Biochemist: The target is a YlxR family protein from Actinomycetes, with this sequence: MSGRTHGGACPERMCVGCRERAAKSDLLRIVRIGDECVPDDRGTLPGRGAYVHPAVVCLDQAVRRRAFSRALRSEGPLDTAALRLRVQRAAEQDE

The binder is a nanobody, which starts as: EVQLVESGGGLVQPGGSLRLSCAASGFTFSNYFMSWVRQAPGKGLEWIGVITLAGWARYNPSLKSLVTISRDNSKNTLYLQMNSLRAEDTATYYCARVNSPLEFGDISGMDIWGQGTTVTVSS

Predicted complex (target, then binder):
């Protein structure tokens, strides 16, 4: 996704937590499986996707705003435990 | 000591059924997606399926009608139910912990593996 001035632009998406646009490569893609939010690190899982910064603050904002259910077209609440664990593990590794 | 131990393998006749178990220890089982993978003699690894934290499973399309994956988080145990077994289902069956669900069907995201349990389907 580097070198975009000569071959094309890096795709952008909106973080559903903070509502800011960012390069797709800086965001975590999420899909719905059943009533569960599943992280999609490679972006290859089928279905509708939503994007969020892999940061606890953006996760918390998205949960509070019910953004995952809206973005993923769920009629009910979605379980975000797997997503939170994924983000927490990444933060621990960066320390 | 993170550990996965498969059990329940053995000899079964064609058309038979078998339930494999995978006992997990040394980590918080309920925080991980889990997977089953098999390897027939002389063949490469074949992904069977994956199960999410809450128990939603996705399967290799070629095996979908033959297998069911389930988990019991209170017992730290992963299960594989196999039905209508055929000779080509003879393999060593492994359970694996999924560290990164990079792609369903992609075993590169599996960081801890059991030693396997062998299923032989023969008359």
């Amino acid at each position: 996704m580097s070198g975009r001035t000569h071959g094309g632009a890096c795709p952008e998406r909106m973080c559903v937590g903070c509502r800011e646009r960012a390069a797709k490569s800086d965001l975590l893609r999420i899909v719905r499986i059943g009533d569960e939010c599943v992280p999609d690190d490679r972006g290859t899982l089928p279905g509708r996707g939503a994007y969020v910064h892999p940061a606890v603050v953006c996760l918390d904002q998205a949960v509070r705003r019910r953004a995952f259910s809206r973005a993923l077209r769920s009629e009910g609440p979605l379980d975000t435990a797997a997503l939170r664990l994924r983000v927490q593990r990444a933060a621990e590794q960066d320390e | 000591e993170v550990q996965l131990v498969e059990s329940g393998g053995g000899l079964v006749q064609p058309g038979g059924s078998l339930r494999l178990s995978c006992a997990a220890s040394g980590f918080t089982f309920s925080n991980y997606f889990m997977s089953w993978v098999r390897q027939a003699p002389g063949k490469g690894l074949e992904w069977i399926g994956v199960i999410t934290l809450a128990g939603w499973a996705r399967y290799n399309p070629s095996l979908k009608s033959l297998v069911t994956i389930s988990r019991d988080n209170s017992k730290n145990t992963l299960y594989l139910q196999m039905n209508s077994l055929r000779a080509e289902d003879t393999a060593t069956y492994y359970c694996a912990r999924v560290n990164s669900p990079l792609e369903f069907g992609d075993i590169s995201g599996m960081d801890i593996w059991g030693q396997g349990t062998t299923v032989t389907v023969s008359s």

Where does it sit?

Structural biologist: On the target's strands and loops from Arg32 to Pro46, and on a mostly helical stretch from Asp79 to Arg89. None of these binders has been made or assayed; structures and outcomes alike are computed. Numbering runs sequentially along each chain, with no antibody scheme.

Biochemist: What does the first trial, Asn31Trp/Glu103Asp, do?

Structural biologist: Predicted binding is weaker than at the start. Asn31 in CDR1 rests on target Leu85, with a backbone hydrogen bond to Arg89, while Glu103 in CDR3 forms a salt bridge with target Arg42. Tryptophan may be too bulky or aspartate too short, but the variant has no reliable pose to inspect.

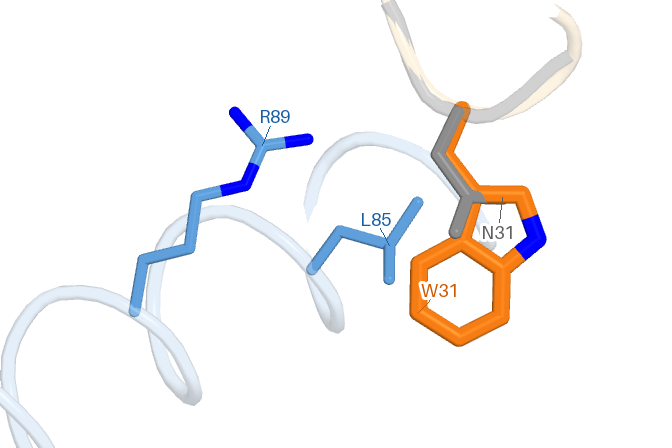
Asn31Trp overlaid on the earlier pose, with the old side chain gray, the new one orange, and target Leu85 and Arg89 blue. Throughout, dashed lines are the polar contacts of just the one model drawn; the discussion ignores those that don't recur across predictions.

Biochemist: And Leu53His/Ser100Tyr?

Structural biologist: The calculation disfavors it. Leu53 in CDR2 lies against target Ala81 and Ala82, and Ser100 in CDR3 hydrogen-bonds to target Asp41. The new contacts are uncertain, though polar histidine may suit the alanines poorly, and tyrosine needs far more room than serine.

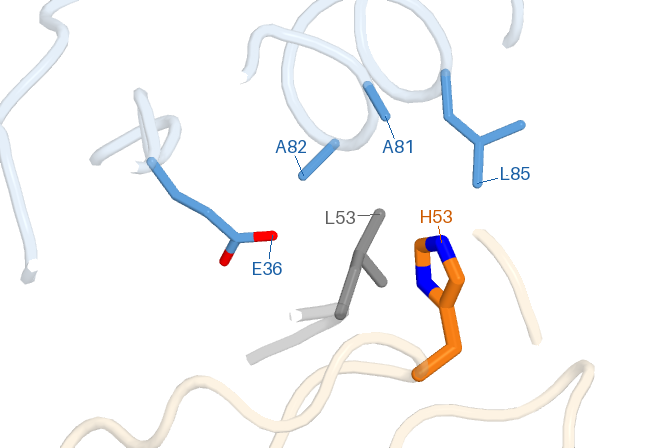
Leu53His beside target Glu36, Ala81, Ala82 and Leu85.

Biochemist: How about Asn31Ile/Trp56Arg?

Structural biologist: Predicted affinity decreases, so the start remains the running best. Trp56 in CDR2 covers target Ile33, Gly34 and Asp35, and flexible arginine may be a poor replacement for that broad ring. The variant cannot be placed reliably, and isoleucine beside target Leu85 could also contribute.

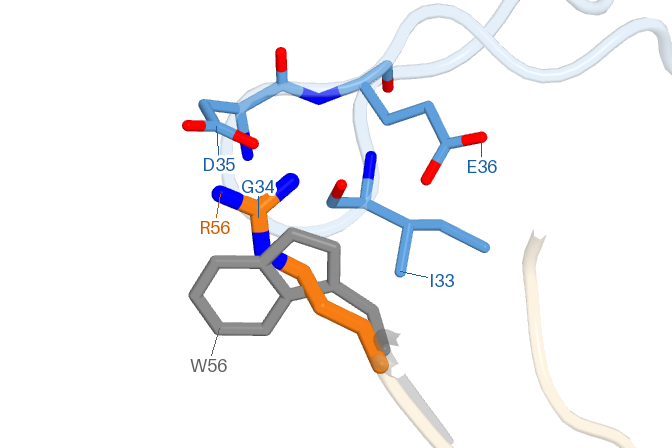
Trp56Arg overlaid on the earlier pose, by target Ile33 through Glu36.

Biochemist: What happens with Pro101Ile/Leu102Tyr in CDR3?

Structural biologist: Predicted binding is much stronger, and this becomes the running best. The old residues only graze the target. Now Ile101 rests against target Leu45, and Tyr102 lies on target Arg42 with a backbone hydrogen bond to Thr44. That packing apparently outweighs the loss of binder Glu103's salt bridge. Removing proline may also free the backbone, but the two substitutions' contributions cannot be separated.

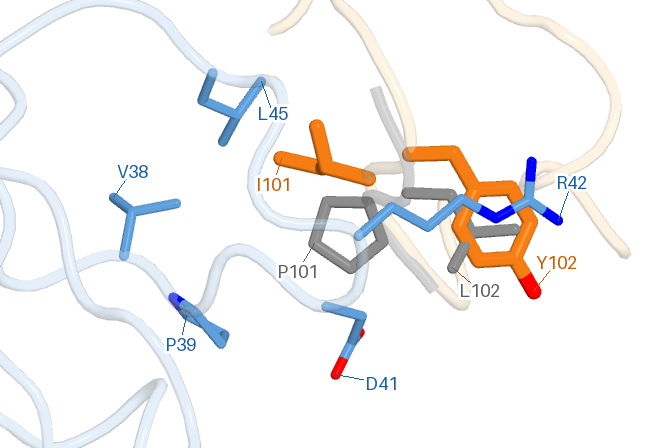
Pro101Ile/Leu102Tyr with target Val38, Pro39, Asp41, Arg42 and Leu45.

Biochemist: From there, what does Trp56Asn/Tyr102Asp give?

Structural biologist: Far lower predicted affinity, with no dependable pose. Two aromatic rings give way to small polar groups, probably sacrificing packing at target Ile33 through Glu36 and at Arg42. Offering that arginine an opposite charge does not rescue the pair.

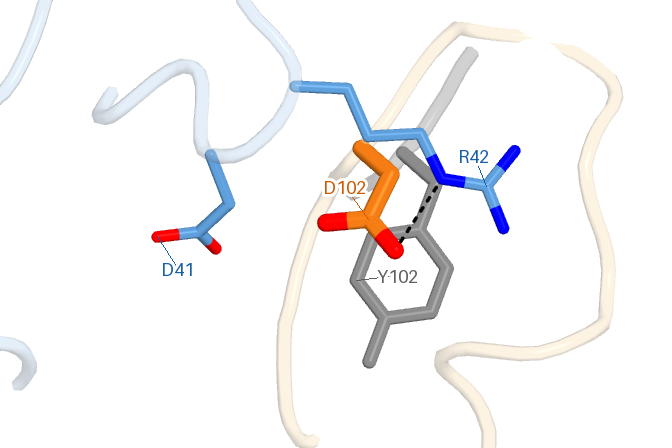
Tyr102Asp near target Asp41 and Arg42.

Biochemist: And Trp56Arg/Glu103Asp?

Structural biologist: It is predicted to be very harmful. In the running best, binder Glu103 leans on target Thr44. Shortening it could lose that contact just as the ring at binder position 56 disappears, although the new arrangement is unresolved.

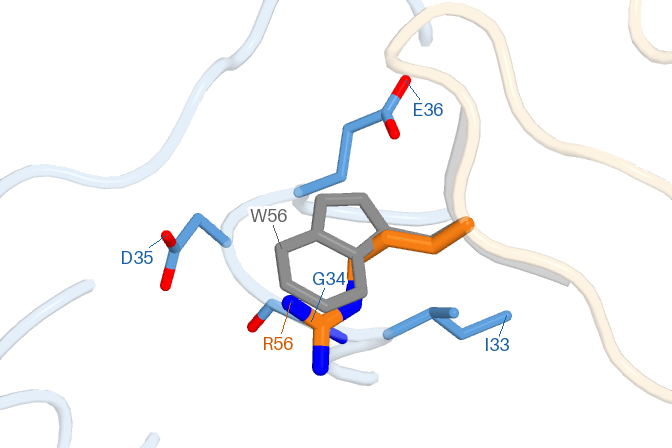
Trp56Arg superimposed on the earlier pose, with target Ile33 through Glu36.

Biochemist: How does Ala54Asn/Asn99Tyr fare?

Structural biologist: Predicted affinity increases, and both substitutions carry forward. Asn54 in CDR2 keeps alanine's packing and backbone hydrogen bond with target Glu36, and its amide adds a hydrogen bond to target Asp79. Elsewhere, binder Trp56 and Ser100 gain hydrogen bonds to target Asp35 and Asp41, respectively. Position 99 in CDR3 only brushes target Arg89 before and after, so the contacts point toward Asn54 without isolating its effect.

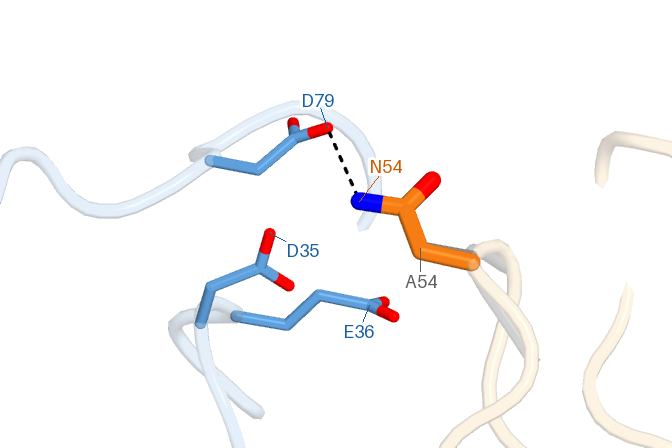
Ala54Asn among target Asp35, Glu36 and Asp79.

Biochemist: What about Asn54Val/Trp56Arg?

Structural biologist: Predicted binding is much weaker than for the new running best. Valine's side chain cannot hydrogen-bond to target Asp79, and arginine removes the ring covering target Ile33 through Asp35. Either could matter, and no trustworthy pose emerges.

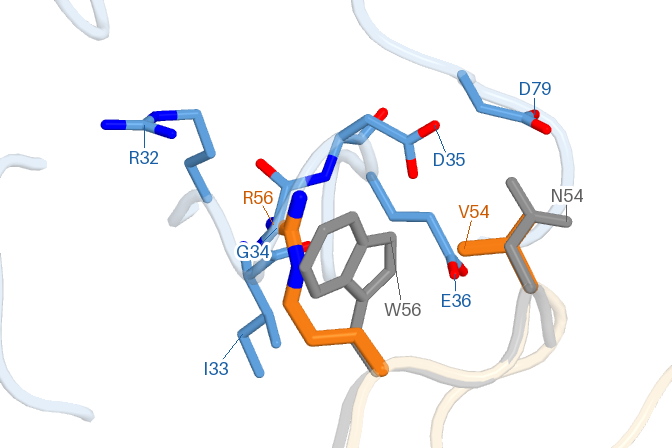
Asn54Val/Trp56Arg on the earlier pose, with target Arg32 through Glu36 and Asp79.

Biochemist: What is the outcome of Thr52Lys/Tyr102Leu?

Structural biologist: The calculation strongly disfavors it. Thr52 in CDR2 touches target Ile33 and hydrogen-bonds to Glu36. Lysine complements that acid in charge but may be too long, while leucine returns binder position 102 to a residue that made little contact at the start. Where either ends up is unclear.

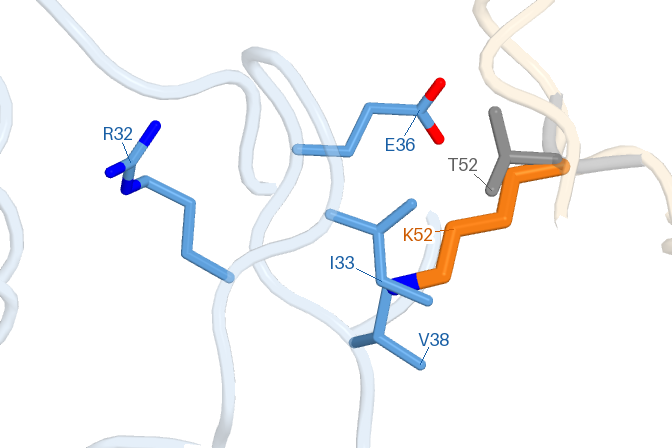
Thr52Lys on the earlier pose, near target Arg32, Ile33, Glu36 and Val38.

Biochemist: And Asn54Ile/Trp56Arg?

Structural biologist: Predicted affinity decreases sharply, with no settled pose. Isoleucine would put a branched hydrocarbon beside target Glu36 and Asp79, where asparagine offers a hydrogen bond, and the binder again lacks its Trp56 ring.

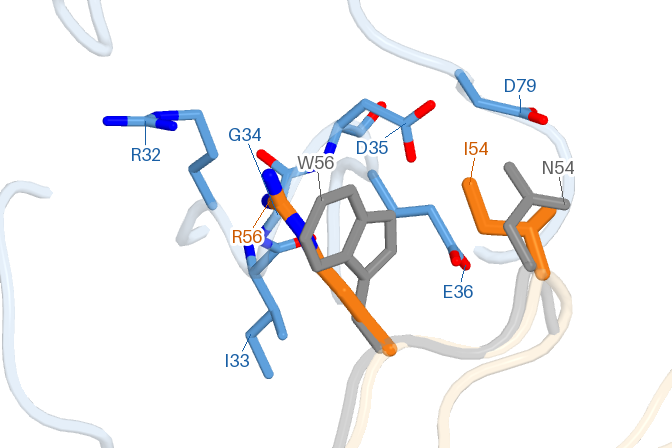
Asn54Ile/Trp56Arg on the earlier pose, beside target Arg32 through Glu36 and Asp79.

Biochemist: How does Asn54Thr/Trp56Arg compare with the running best?

Structural biologist: Its predicted affinity is far lower too, and its placement uncertain. Threonine is polar but may not reach target Asp79. These three replacements of Asn54 all come with Trp56Arg, however, so that shared substitution could explain them all.

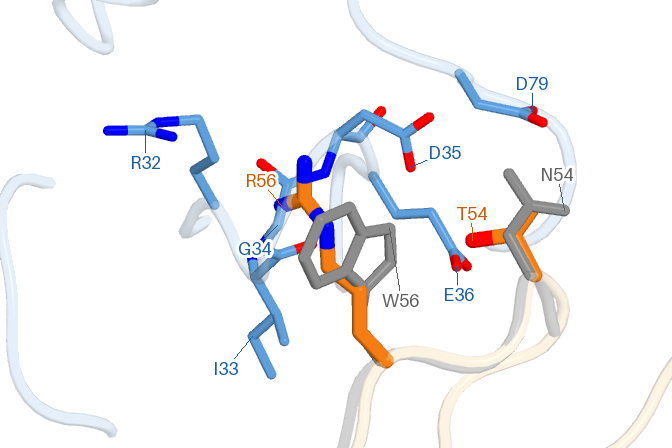
Asn54Thr/Trp56Arg on the earlier pose, near target Arg32 through Glu36 and Asp79.

Biochemist: What does Gly55Lys/Ser100Tyr do?

Structural biologist: It is predicted to be very harmful. Gly55 in CDR2 hardly meets target Glu36, but glycine may permit a turn that lysine strains. Tyrosine could also disrupt binder Ser100's hydrogen bond to target Asp41. Without a reliable pose, both remain inferences.

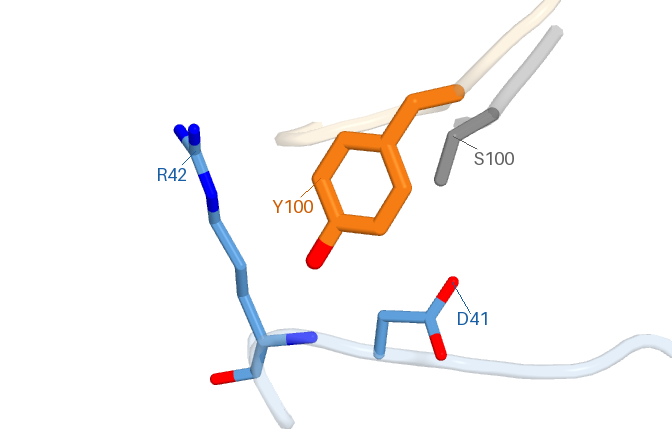
Ser100Tyr overlaid on the earlier pose, by target Asp41 and Arg42.

Biochemist: And Leu53Asp/Tyr102Phe?

Structural biologist: Predicted binding is far weaker, and the new contacts are undetermined. Aspartate would bring a charge onto target Ala81 and Ala82, near acidic Glu36, a plausible mismatch where leucine fits. Phenylalanine keeps the ring at binder position 102, though losing the hydroxyl may also cost something.

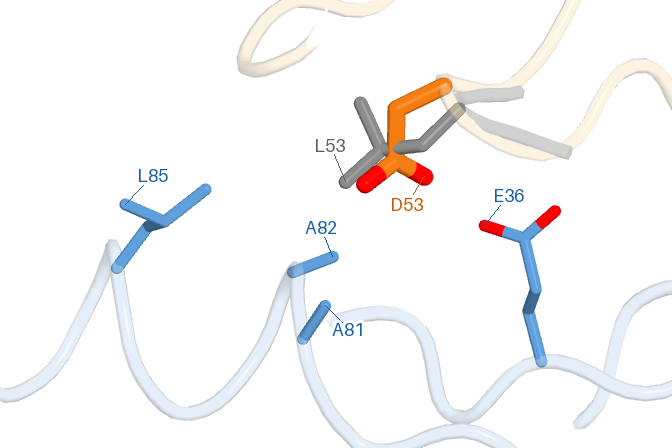
Leu53Asp on the earlier pose, with target Glu36, Ala81, Ala82 and Leu85.

Biochemist: What about Leu53Arg/Ile101Thr?

Structural biologist: This is strongly disfavored by the calculation, with no clear docking arrangement. Threonine offers target Leu45 less nonpolar surface than isoleucine. Histidine, aspartate and arginine at binder position 53 all appear in disfavored pairs, suggesting that the target's alanine patch prefers a hydrophobic partner.

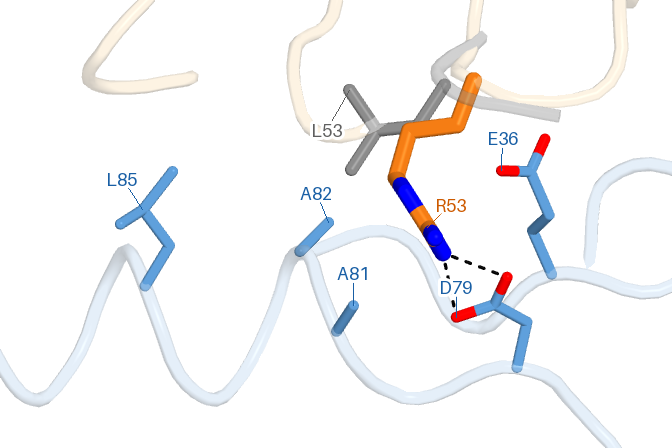
Leu53Arg with target Glu36, Asp79, Ala81, Ala82 and Leu85.

Biochemist: How does Tyr99Glu/Phe104Met come out?

Structural biologist: Predicted affinity is about unchanged, and the running best stays. Glu99, like tyrosine, only skims target Arg89. Phe104 in CDR3 contacts target Ile33, Leu45 and Pro46, whereas methionine keeps just Leu45, and binder Ser100 loses its hydrogen bond. The contacts do not explain why those losses are tolerated.

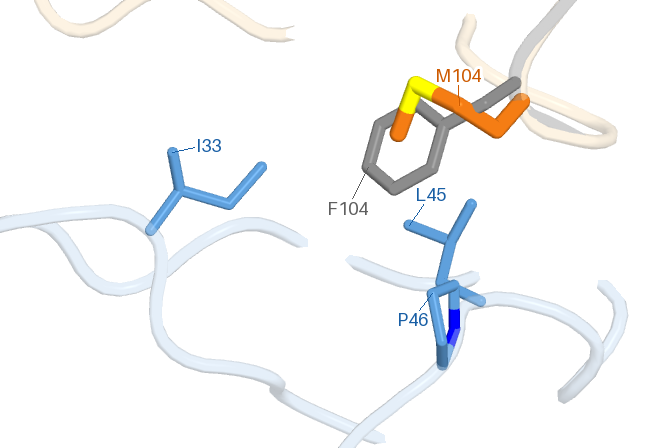
Phe104Met beside target Ile33, Leu45 and Pro46.

Biochemist: And Arg58Phe/Asp106Gln?

Structural biologist: Predicted affinity is much lower. Position 58 in CDR2 still meets target Ile33, while position 106 in CDR3 goes from grazing target Arg42 to no lasting contact. Elsewhere, binder Thr52 and Phe104 come off target Ile33, and Tyr102 loses its backbone hydrogen bond to target Thr44. The original charged residues may help position the loops.

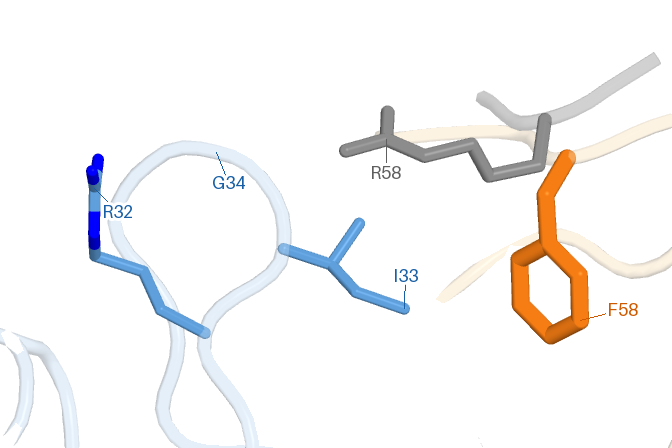
Arg58Phe near target Arg32, Ile33 and Gly34.

Biochemist: What happens with Asn31Asp/Tyr32Glu in CDR1?

Structural biologist: The pair is predicted to be helpful and joins the running best. Asp31 rests on target Leu85 as asparagine does. Where Tyr32 scarcely reaches target Arg89, Glu32 forms a salt bridge, and binder Phe33 gains contact with target Pro39. An acidic CDR1 plausibly complements that arginine, and both substitutions may contribute.

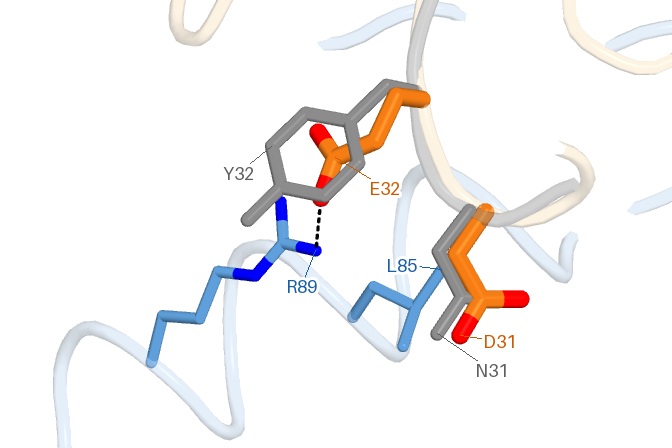
Asn31Asp/Tyr32Glu with target Leu85 and Arg89.

Biochemist: And Glu32Leu/Arg58Tyr?

Structural biologist: Predicted binding is much weaker. Leu32 loses the salt bridge and finds no stable partner, while Tyr58 trades packing against target Ile33 for a glancing touch on Pro46. Binder Phe33 and Ser100 also lose target Pro39 and Asp41, respectively. New contacts from binder Tyr99 to target Arg89 and Gln93, and from Thr52 to target Glu36, apparently cannot compensate.

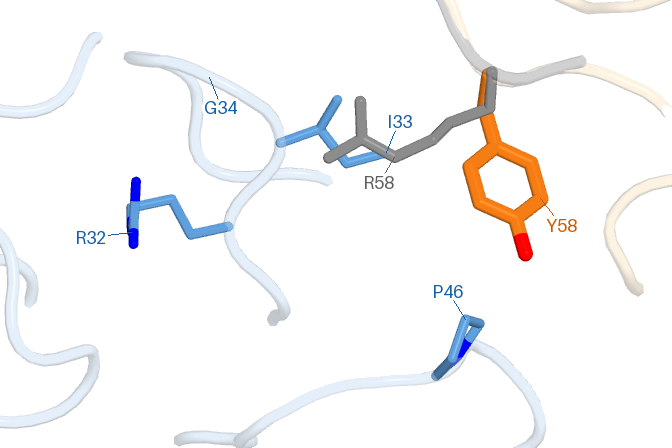
Arg58Tyr with target Arg32, Ile33, Gly34 and Pro46.

Biochemist: Which design is best overall?

Structural biologist: The one carrying Asn31Asp/Tyr32Glu/Ala54Asn/Asn99Tyr/Pro101Ile/Leu102Tyr. Its predicted binding is far stronger than the start's, and its interface is modelled with confidence. Its sequence is: EVQLVESGGGLVQPGGSLRLSCAASGFTFSDEFMSWVRQAPGKGLEWIGVITLNGWARYNPSLKSLVTISRDNSKNTLYLQMNSLRAEDTATYYCARVYSIYEFGDISGMDIWGQGTTVTVSS

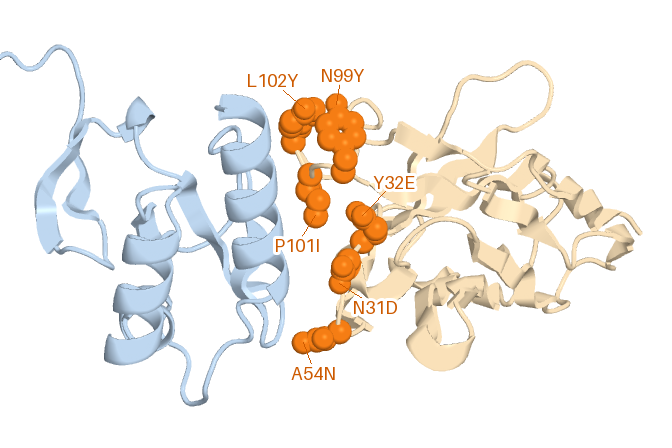
The whole final complex, with the target pale blue, the binder pale orange, and side chains that differ from the start as orange spheres.

Biochemist: So what does this target want from a binder?

Structural biologist: The predictions favor nonpolar packing bordered by matched polar groups. In CDR1, that means Asp31 on target Leu85, acidic Glu32 facing target Arg89, and aromatic Phe33 against target Val38, Pro39 and Ala82.

In CDR2, they favor compact hydrogen-bonding residues, Thr52 and Asn54, for target Glu36 and Asp79. Hydrophobic Leu53 covers the target's helical alanines, the broad Trp56 ring spans target Ile33 through Asp35, and Arg58 also leans on that isoleucine.

In CDR3, they favor hydrophobic Ile101 and Phe104 on target Leu45, aromatic Tyr102 and acidic Asp106 at target Arg42, where the aspartate forms a salt bridge in the final model, and small Ser100 beside target Asp41. Binder positions 99 and 104 show some latitude.

Because every trial changes two residues, the cautions about single positions are tentative. The predictions argue against polar or charged residues at binder position 53, bulk at 52, 55 or 100, aromatic replacements for Arg58, and giving up the acid at 32 or the rings at 56 and 102. Although the site has several acids, every variant adding lysine or arginine to CDR2 is disfavored, so opposite charge alone seems a poor substitute for fit.